A nanobody against UPF0248 protein ENU69_11220

The target is UPF0248 protein ENU69_11220, from a Candidatus Bathyarchaeota archaeon.

Target sequence: MGRLRIRDILNEIKWSGKYRISDIEIYFISRDHRNNVEKVLFTDISELRPGSIIIRKNHEEKYIPHHRIVRIAKISGEVIWSKQST

Starting nanobody, numbered sequentially along the chain: QVQLQESGGGLVQAGDSLRLSCAASGRTSSIFSMGWFRQAPGKEREFVAGILFDGDSTHYADFVKGRFTISRDNVKNTVYLQMNSLKPEDTAVYYCAANSNYRTITSESDVDYWGQGTQVTVSS

Structure prediction before any mutation:
């Protein structure tokens, strides 16, 4: 099966109706510490942009470029998408 | 929270093989790498093998020299350590380790979660 680009999987999650979006988490590399992983809920996304996502949580907005996203997974542990590593 | 449970330890003869398993449970979607450490009586705990889940890249301590293989089953959130050509000096408590950092485990400072340990004893 062909691998979807992160842009495509994010839009599929949001619009396809195939997913329970309250169960989906997004993992990304911290801006300041490249080995640190941060996590948000898909429902924390306020905007999907062509090359990034905007997260709104606790009255703060955060701009996450797609290249910092490393995993999209269900809370159950099922991985929907992951970045290949070297 | 993540919990790790090792299994597969025991008493074997030199030259035998043994396979250790480590099952992760809890919020396992946050785990990016796992590994194995060991501690022989009176010695410091030392790195044995590590695996990064994204791409399955592996690292081994020099003493392994191809005798041990780390692998995983991402469906079951389980890692394995296949230990072949066992020697009496491999006798130790083997600990499963996991982290939520985006890099493989190679030292104790990389570890966020530890298992309880499983005893491996290799008699001559």
């Amino acid at each position: 099966m062909g691998r979807l680009r992160i842009r495509d999987i994010l839009n599929e999650i949001k619009w396809s109706g195939k997913y329970r979006i309250s169960d989906i988490e997004i993992y990304f590399i911290s801006r300041d510490h490249r080995n640190n992983v941060e996590k948000v809920l898909f429902t924390d996304i306020s905007e999907l942009r062509p090359g990034s996502i905007i997260i709104r949580k606790n009255h703060e907005e955060k701009y996450i470029p797609h290249h910092r996203i490393v995993r999209i997974a269900k809370i159950s542990g099922e991985v929907i998408w992951s970045k290949q590593s070297t | 929270q993540v919990q790790l449970q090792e299994s597969g330890g025991g008493l074997v003869q030199a030259g035998d093989s043994l396979r250790l398993s480590c099952a992760a449970s809890g919020r396992t979607s946050s785990i990016f790498s796992m590994g194995w450490f060991r501690q022989a009586p009176g010695k410091e705990r030392e790195f044995v093998a590590g695996i990064l889940f994204d791409g399955d890249s592996t690292h081994y301590a020099d003493f392994v020299k191809g005798r041990f293989t780390i692998s995983r089953d991402n469906v079951k959130n389980t890692v394995y350590l296949q230990m072949n050509s066992l020697k009496p000096e491999d006798t130790a408590v083997y600990y499963c380790a996991a982290n939520s950092n985006y890099r493989t485990i190679t030292s104790e400072s990389d570890v966020d979660y530890w298992g309880q340990g499983t005893q491996v004893t290799v008699s001559s």

All structures and outcomes are computed rather than measured, with each effect judged by how a structure prediction model scores the interface.

1. The first mutant makes four swaps in the nanobody: arginine 27 to proline, serine 29 to alanine and isoleucine 31 to leucine in CDR1, and aspartate 54 to asparagine in CDR2. The starting design cannot be placed reliably on the target, so the old residues have no known partners. The combination is computed to be unfavorable. Its placement is also uncertain, and no single swap can be blamed. The starting design remains the template, the best design so far and the one from which the next mutant is made.

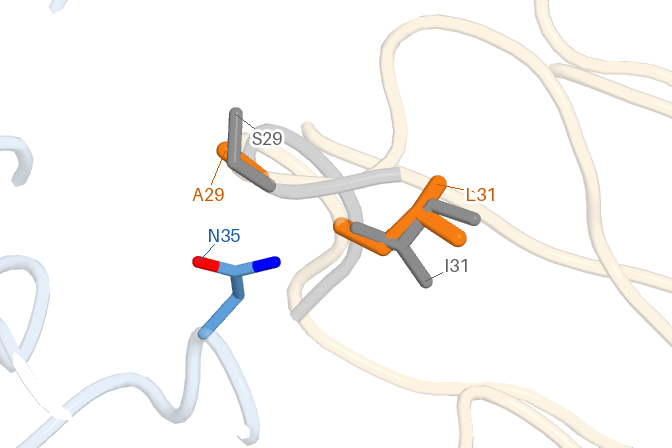
Serine 29 to alanine and isoleucine 31 to leucine near target Asn35, with the old binder laid onto the new pose, old side chains in gray, new ones in orange and the target in blue. Here and below, any dashes link polar atoms that lie close in one sampled model; the discussion ignores those that don't recur across predictions.

2. Arginine 27 to lysine keeps the positive charge at a CDR1 position whose contacts are undefined. Predicted binding is essentially unchanged, and the swap is not kept. Lys27 finds no lasting partner on the target, which may be why the two basic side chains serve about equally.

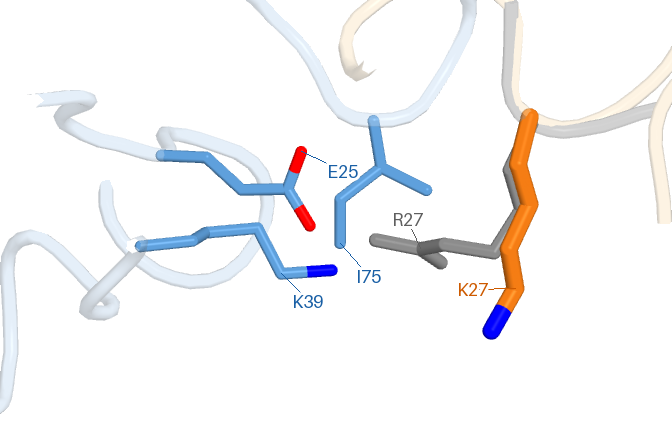
Arginine 27 to lysine, with target Glu25, Lys39 and Ile75.

3. Phenylalanine 32 to leucine trades an aromatic ring in CDR1, with no assignable partners, for a smaller branched hydrocarbon. The result is a predicted loss, and Phe32 stays. The ring may offer something beyond hydrophobicity, but neither complex is defined well enough to show what.

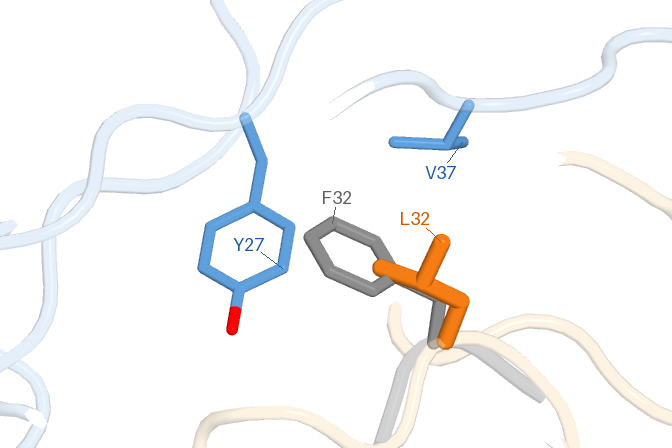
Phenylalanine 32 to leucine beside target Tyr27 and Val37, with the old binder laid onto the new pose.

4. In CDR3, tyrosine 102 to histidine installs a smaller, more polar ring where the template's contacts are again unresolved. This mutant is inferior by the score and is set aside. It has no dependable binding geometry, so contacts cannot explain the preference for tyrosine.

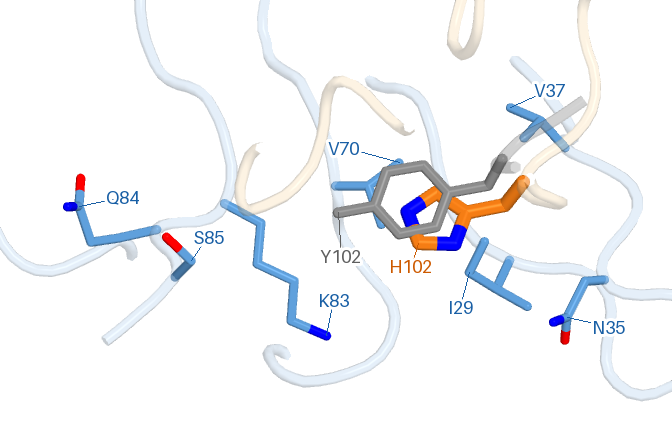
Tyrosine 102 to histidine, with target residues including Ile29, Asn35, Val37 and Val70.

5. Threonine 104 to valine replaces a hydroxyl with a methyl group in CDR3, preserving the shape of a residue with no established partners. Predicted binding is improved, and the mutant becomes the template. The modelled complex is now defined enough for its contacts to be read, yet Val104 makes no consistent one. The benefit is probably indirect, perhaps through the conformation of the loop.

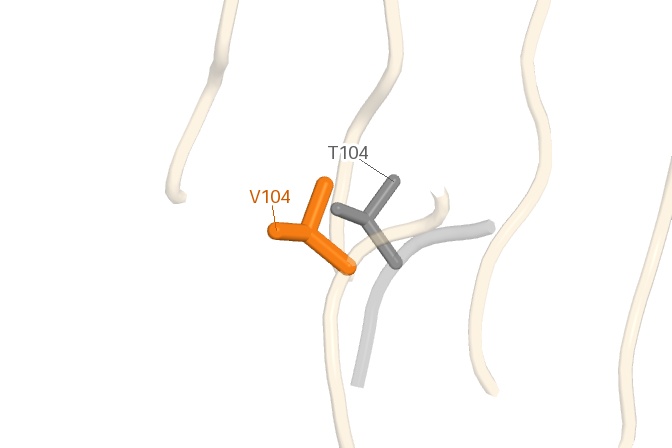
Threonine 104 to valine, with no target residue close enough to be drawn.

6. This mutant combines phenylalanine 53 to glycine, aspartate 54 to glutamate and glycine 55 to alanine in CDR2 with serine 100 to asparagine in CDR3. In the template, Asp54 forms a salt bridge with target Arg71 and lies against target Lys83. The others make only glancing contact with the target: Phe53 at Arg71, Gly55 along Lys83 to Ser85, and Ser100 at Val37. A large predicted loss follows, and the template stands. The mutant no longer settles convincingly on the target. Moving a glycine and lengthening the acid could reshape the CDR2 turn, although the four effects cannot be separated.

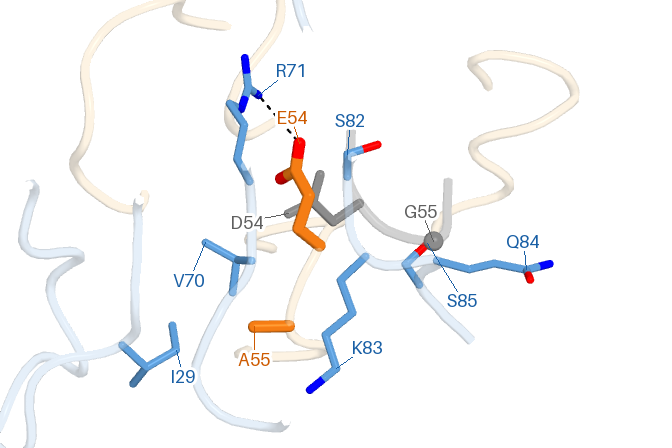
Aspartate 54 to glutamate and glycine 55 to alanine, with target residues including Arg71, Lys83, Gln84 and Ser85.

7. Tyrosine 102 to threonine shortens a residue that rests on target Ile29 and Val70 and shares a main-chain hydrogen bond with target Asn35. The swap is computed to be strongly unfavorable and is dropped. No reliable complex remains. Threonine has the same backbone groups, so the likelier cause is the loss of a broad ring over two hydrophobic side chains.

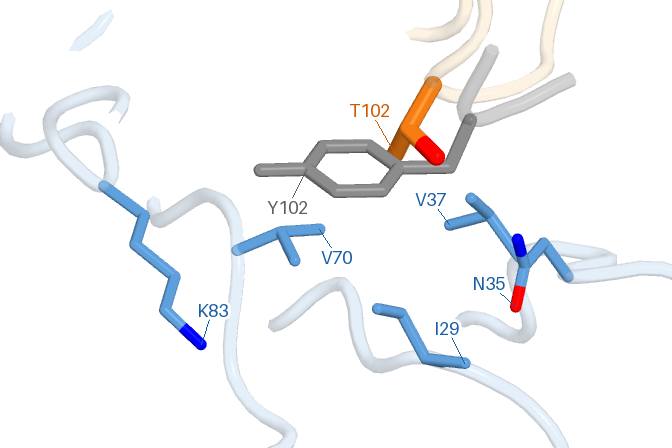
Tyrosine 102 to threonine, with target Ile29, Asn35, Val37, Val70 and Lys83.

8. Serine 29 to threonine in CDR1 comes with three CDR3 swaps: serine 100 to histidine, asparagine 101 to leucine and arginine 103 to lysine. Ser29 hydrogen-bonds to target Tyr27, sits against that residue and target Gly77, and bonds through its backbone to target Arg71. Ser100 grazes target Val37, while Asn101 brushes target Asn35 and Arg103 leans on it. The mutant is superior by the score, and all four swaps enter the template. Thr29 keeps the serine's interactions and also reaches target Ala73. Leu101 adds a light touch on target Asn36, and His100 and Lys103 repeat their predecessors' contacts. The added packing is a plausible reason, but this mutant alone cannot assign the credit.

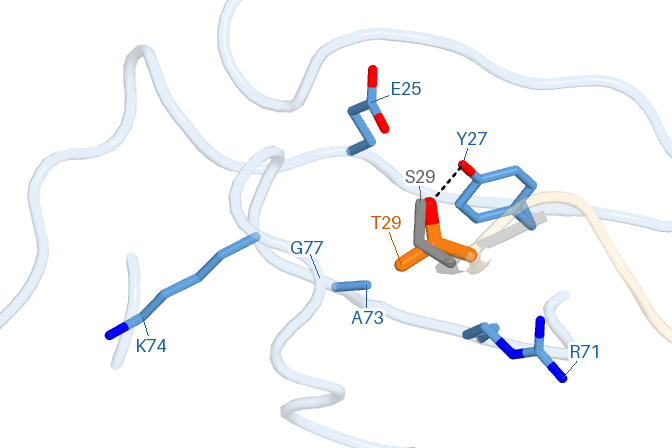
Serine 29 to threonine, with target residues including Tyr27, Arg71, Ala73 and Gly77.

9. Asparagine 99 to histidine alters a CDR3 residue that has no persistent contact with the target. Predicted binding is greatly improved, and His99 is carried forward. The histidine has no regular target partner either, so direct contacts do not explain the gain. Its ring may help support the neighboring loop residues in a shape that fits the target.

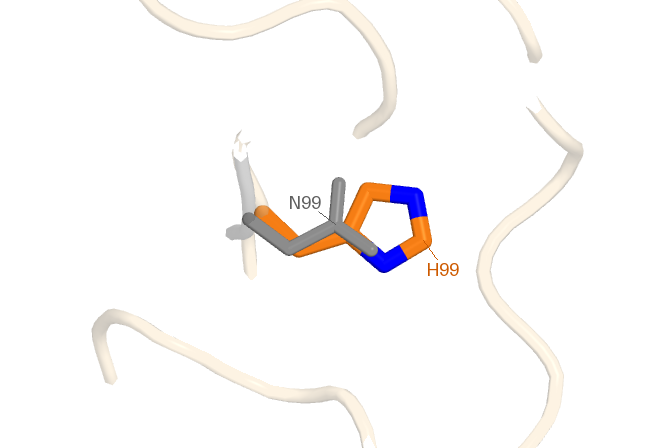
Asparagine 99 to histidine, with no target residue within drawing range.

10. With His99 in place, four positions return to their starting residues: threonine 29 to serine, histidine 100 to serine, leucine 101 to asparagine and lysine 103 to arginine. In the template, Thr29 engages target Tyr27, Arg71, Ala73 and Gly77, and His100 skims target Val37. Leu101 now fits closely against target Asn35 and Asn36, and Lys103 also meets Asn35. The reversion is far inferior by the score and is discarded. Ser29 gains a hydrogen bond to target Glu25 but loses its packing against Ala73 and Gly77. Asn101 makes only light contact, and Arg103 bonds instead to the backbone of target Arg34. Elsewhere, binder Ser30 settles against target Tyr27 and binder Asp54 against target Gln84. The new interactions apparently do not repay the packing that is lost.

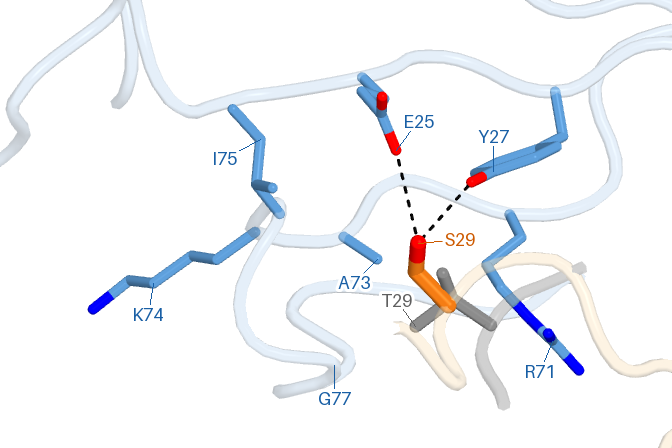
Threonine 29 to serine, with target residues including Glu25, Tyr27, Arg71, Ala73 and Gly77.

11. Threonine 29 to serine is now made alone, removing a methyl group from the residue that bonds to target Tyr27 and Arg71 and nestles against Tyr27, Ala73 and Gly77. Predicted binding is reduced, so Thr29 is retained. Serine preserves the hydrogen bonds and loses only the Ala73 contact, which suggests that the methyl fills a useful space there. The loss is smaller than in mutant 10, implying that the three CDR3 swaps also matter as a group.

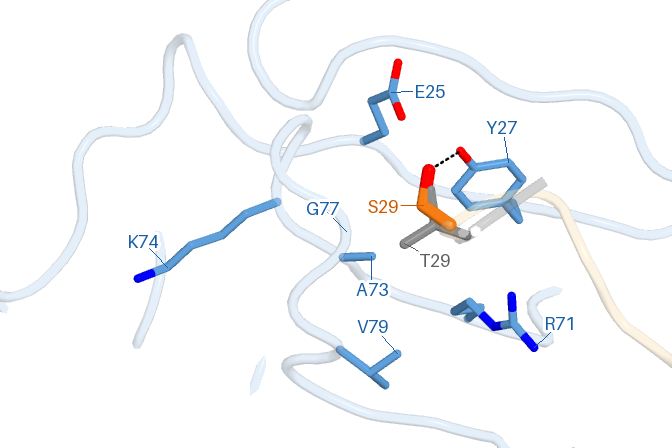
Threonine 29 to serine, with target residues including Tyr27, Arg71, Ala73, Gly77 and Val79.

12. Phenylalanine 32 to glutamine puts a flexible amide in place of a ring that lies among target Tyr27, Val37, Val70 and Arg71. The predicted loss is large, and the template is unchanged. The nanobody can no longer be positioned with confidence. Two valines, a tyrosine ring and the hydrocarbon stem of an arginine offer a largely nonpolar surface that probably suits an amide poorly. Since leucine also falls short in mutant 3, the size or flatness of the ring seems to count too.

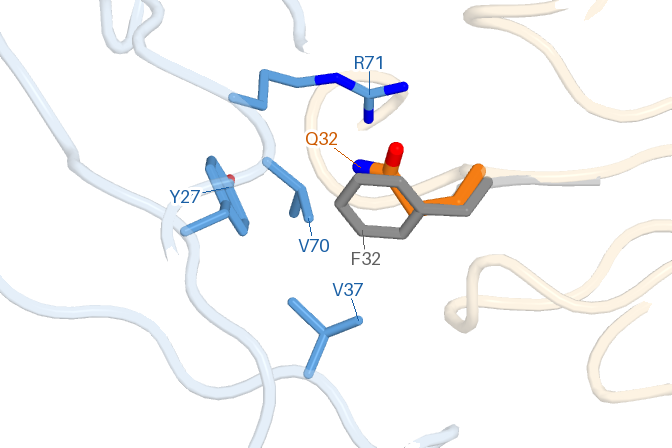
Phenylalanine 32 to glutamine among target Tyr27, Val37, Val70 and Arg71, with the mutant laid onto the template's pose.

13. Tyrosine 102 to threonine recurs, this time within the remodelled CDR3. The tyrosine still covers target Ile29 and Val70 and pairs its backbone with that of target Asn35. Predicted binding is again sharply reduced, and the mutant, which lacks a well-defined placement, is rejected. The changes on either side of Tyr102 do not appear to make its ring dispensable.

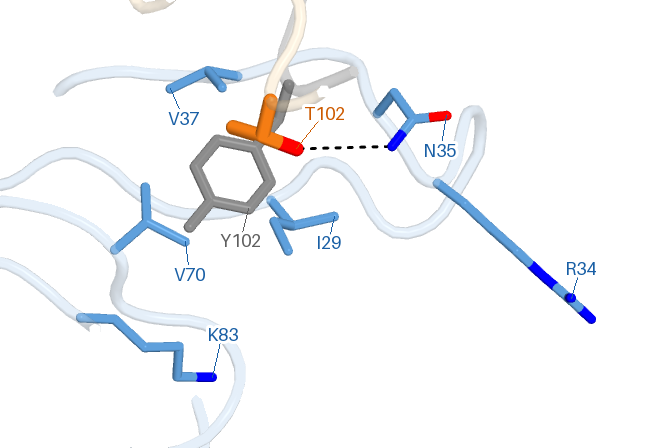
Tyrosine 102 to threonine, with target residues including Ile29, Arg34, Asn35 and Val70.

14. Isoleucine 31 to glutamate brings a negative charge to a CDR1 residue whose contact is a hydrogen bond from its backbone to target Arg71. The swap is computed to be highly unfavorable, and Ile31 stays. The mutant's binding geometry is uncertain, and the old contact does not explain why, since glutamate could make the same bond. Isoleucine may help to shape the loop that presents binder Thr29 and Phe32.

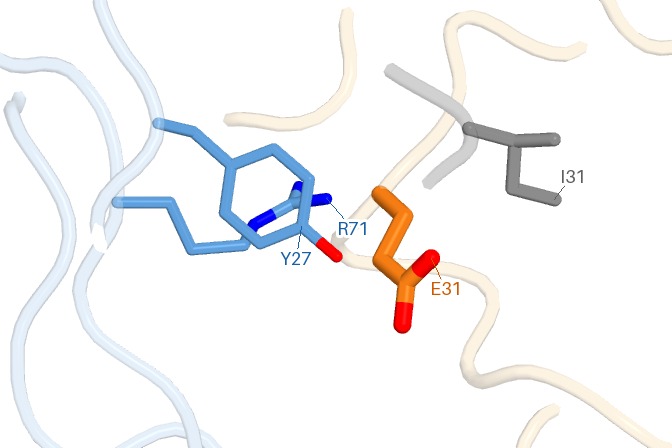
Isoleucine 31 to glutamate near target Tyr27 and Arg71, with the mutant laid onto the template's pose.

15. Phenylalanine 53 to isoleucine changes a CDR2 residue that only brushes target Arg71 and Lys83. The outcome is a predicted loss, and the swap is not adopted. Ile53 still grazes Arg71 but no longer reaches Lys83, while binder Thr29 picks up packing against Arg71. The longer reach of the ring may be useful, though such faint contacts are thin evidence.

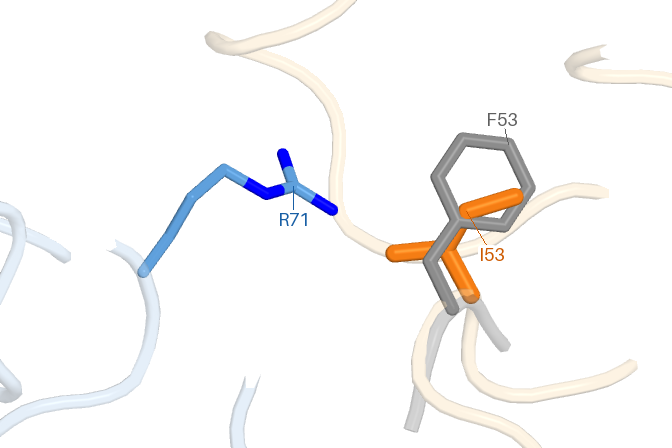
Phenylalanine 53 to isoleucine beside target Arg71.

16. Aspartate 54 to leucine exchanges a carboxylate for a hydrocarbon of similar branching. In the current template, Asp54 holds target Ser85 through a hydrogen bond between the two backbones, along with further hydrogen bonding. By the score the mutant is far inferior, and Asp54 remains. Leu54 loses these bonds and merely skims target Val70, Ser82, Lys83 and Ser85. The polar side chain probably helps to secure the target's C-terminal tail so that the backbones can pair.

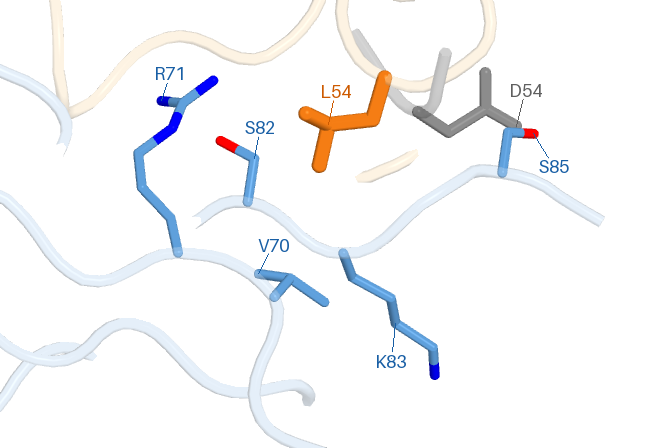
Aspartate 54 to leucine, with target Val70, Arg71, Ser82, Lys83 and Ser85.

17. Tyrosine 102 to leucine offers an aliphatic side chain to target Ile29 and Val70, where the tyrosine rests while its backbone bonds to target Asn35. This brings a large predicted loss, with no trustworthy arrangement of the complex, and the template is kept. Taken with the histidine and threonine mutants, it suggests that the site needs a large aromatic ring and that hydrophobic character alone is insufficient.

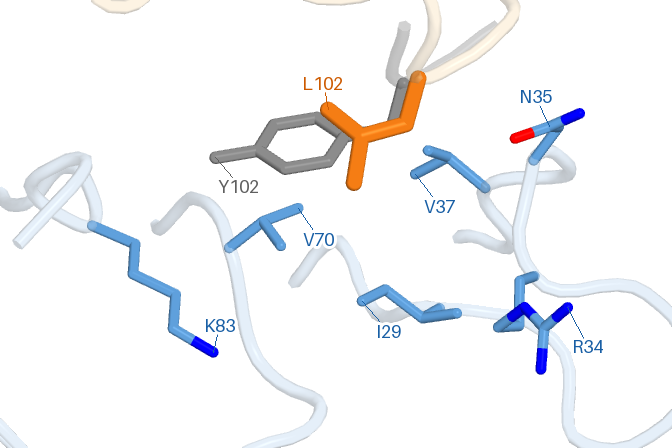
Tyrosine 102 to leucine, with target residues including Ile29, Asn35, Val37 and Val70.

18. Four swaps span the three loops: arginine 27 to lysine, serine 30 to histidine, phenylalanine 53 to leucine and tyrosine 102 to alanine. Binder Arg27 has no stable partner, Ser30 lightly touches target Tyr27 and Arg71, and Phe53 grazes target Arg71 and Lys83. Tyr102 engages target Ile29, Val70 and Asn35. Predicted binding is greatly reduced, and none of the swaps is kept. The complex is too uncertain to yield new contacts. Given the other mutants at position 102, removing that ring could suffice as a cause, but the remaining swaps may contribute.

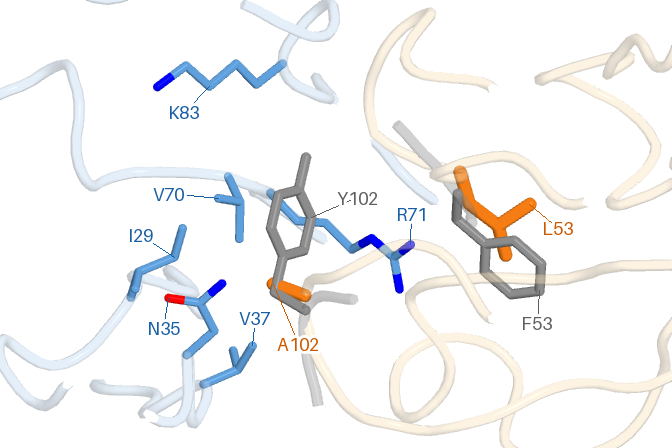
Tyrosine 102 to alanine and phenylalanine 53 to leucine, with target residues including Ile29, Val70, Arg71 and Lys83.

19. Threonine 28 to aspartate places an acid at a CDR1 position in marginal contact with target Arg71. The swap is computed to be strongly unfavorable and is not retained. Although an acid might be expected to pair with arginine, the mutant finds no dependable position on the target. The slight original contact does not account for this, and a disturbance of the CDR1 conformation is one possibility.

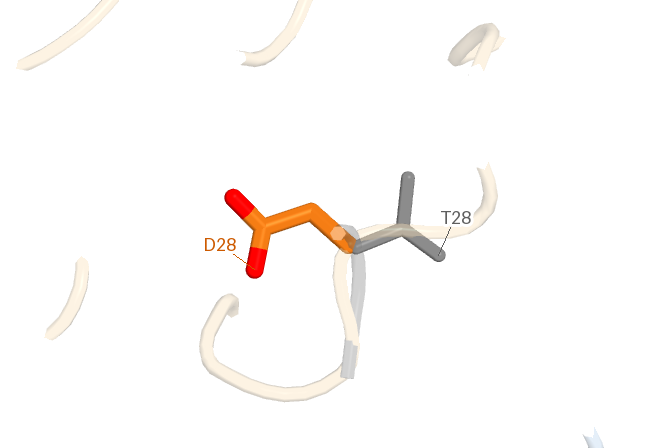
Threonine 28 to aspartate, with no target residue near enough to be shown.

The best design overall is mutant 9, which is far superior to the starting nanobody by the score, with an interface predicted at moderate confidence. It carries serine 29 to threonine, asparagine 99 to histidine, serine 100 to histidine, asparagine 101 to leucine, arginine 103 to lysine and threonine 104 to valine.

Final sequence: QVQLQESGGGLVQAGDSLRLSCAASGRTTSIFSMGWFRQAPGKEREFVAGILFDGDSTHYADFVKGRFTISRDNVKNTVYLQMNSLKPEDTAVYYCAAHHLYKVITSESDVDYWGQGTQVTVSS

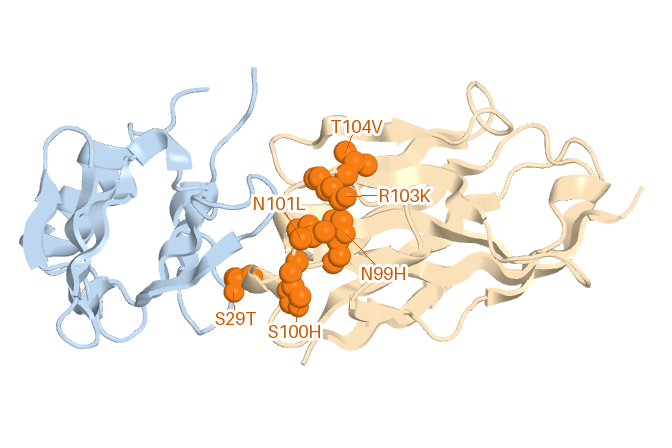
The whole final complex, with the target in pale blue, the binder in pale orange and the side chains that differ from the start as orange spheres.

Against this target, the predictions favor two aromatic anchors on the binder. Phe32 lies among target Tyr27, Val37, Val70 and Arg71, and Tyr102 covers target Ile29 and Val70 while pairing its backbone with target Asn35. Beside these, binder position 29 is best served by threonine, which combines a hydroxyl for target Tyr27 with added packing against target Ala73. Position 54 favors aspartate, hydrogen-bonded to target Ser85, and the backbone of binder Ile31 bonds to target Arg71.

Binder Leu101 and Lys103 extend the interface onto the target loop around Asn35, though their support comes only from grouped swaps. The predictions also favor His99 and Val104, which make no lasting target contact, and Phe53 over isoleucine despite its light contact, so loop residues deserve attention even outside the core of the interface. They disfavor smaller or nonaromatic side chains at binder positions 32 and 102, leucine in place of the acid at 54, and acids at 28 or 31, even with the positive charge of target Arg71 nearby.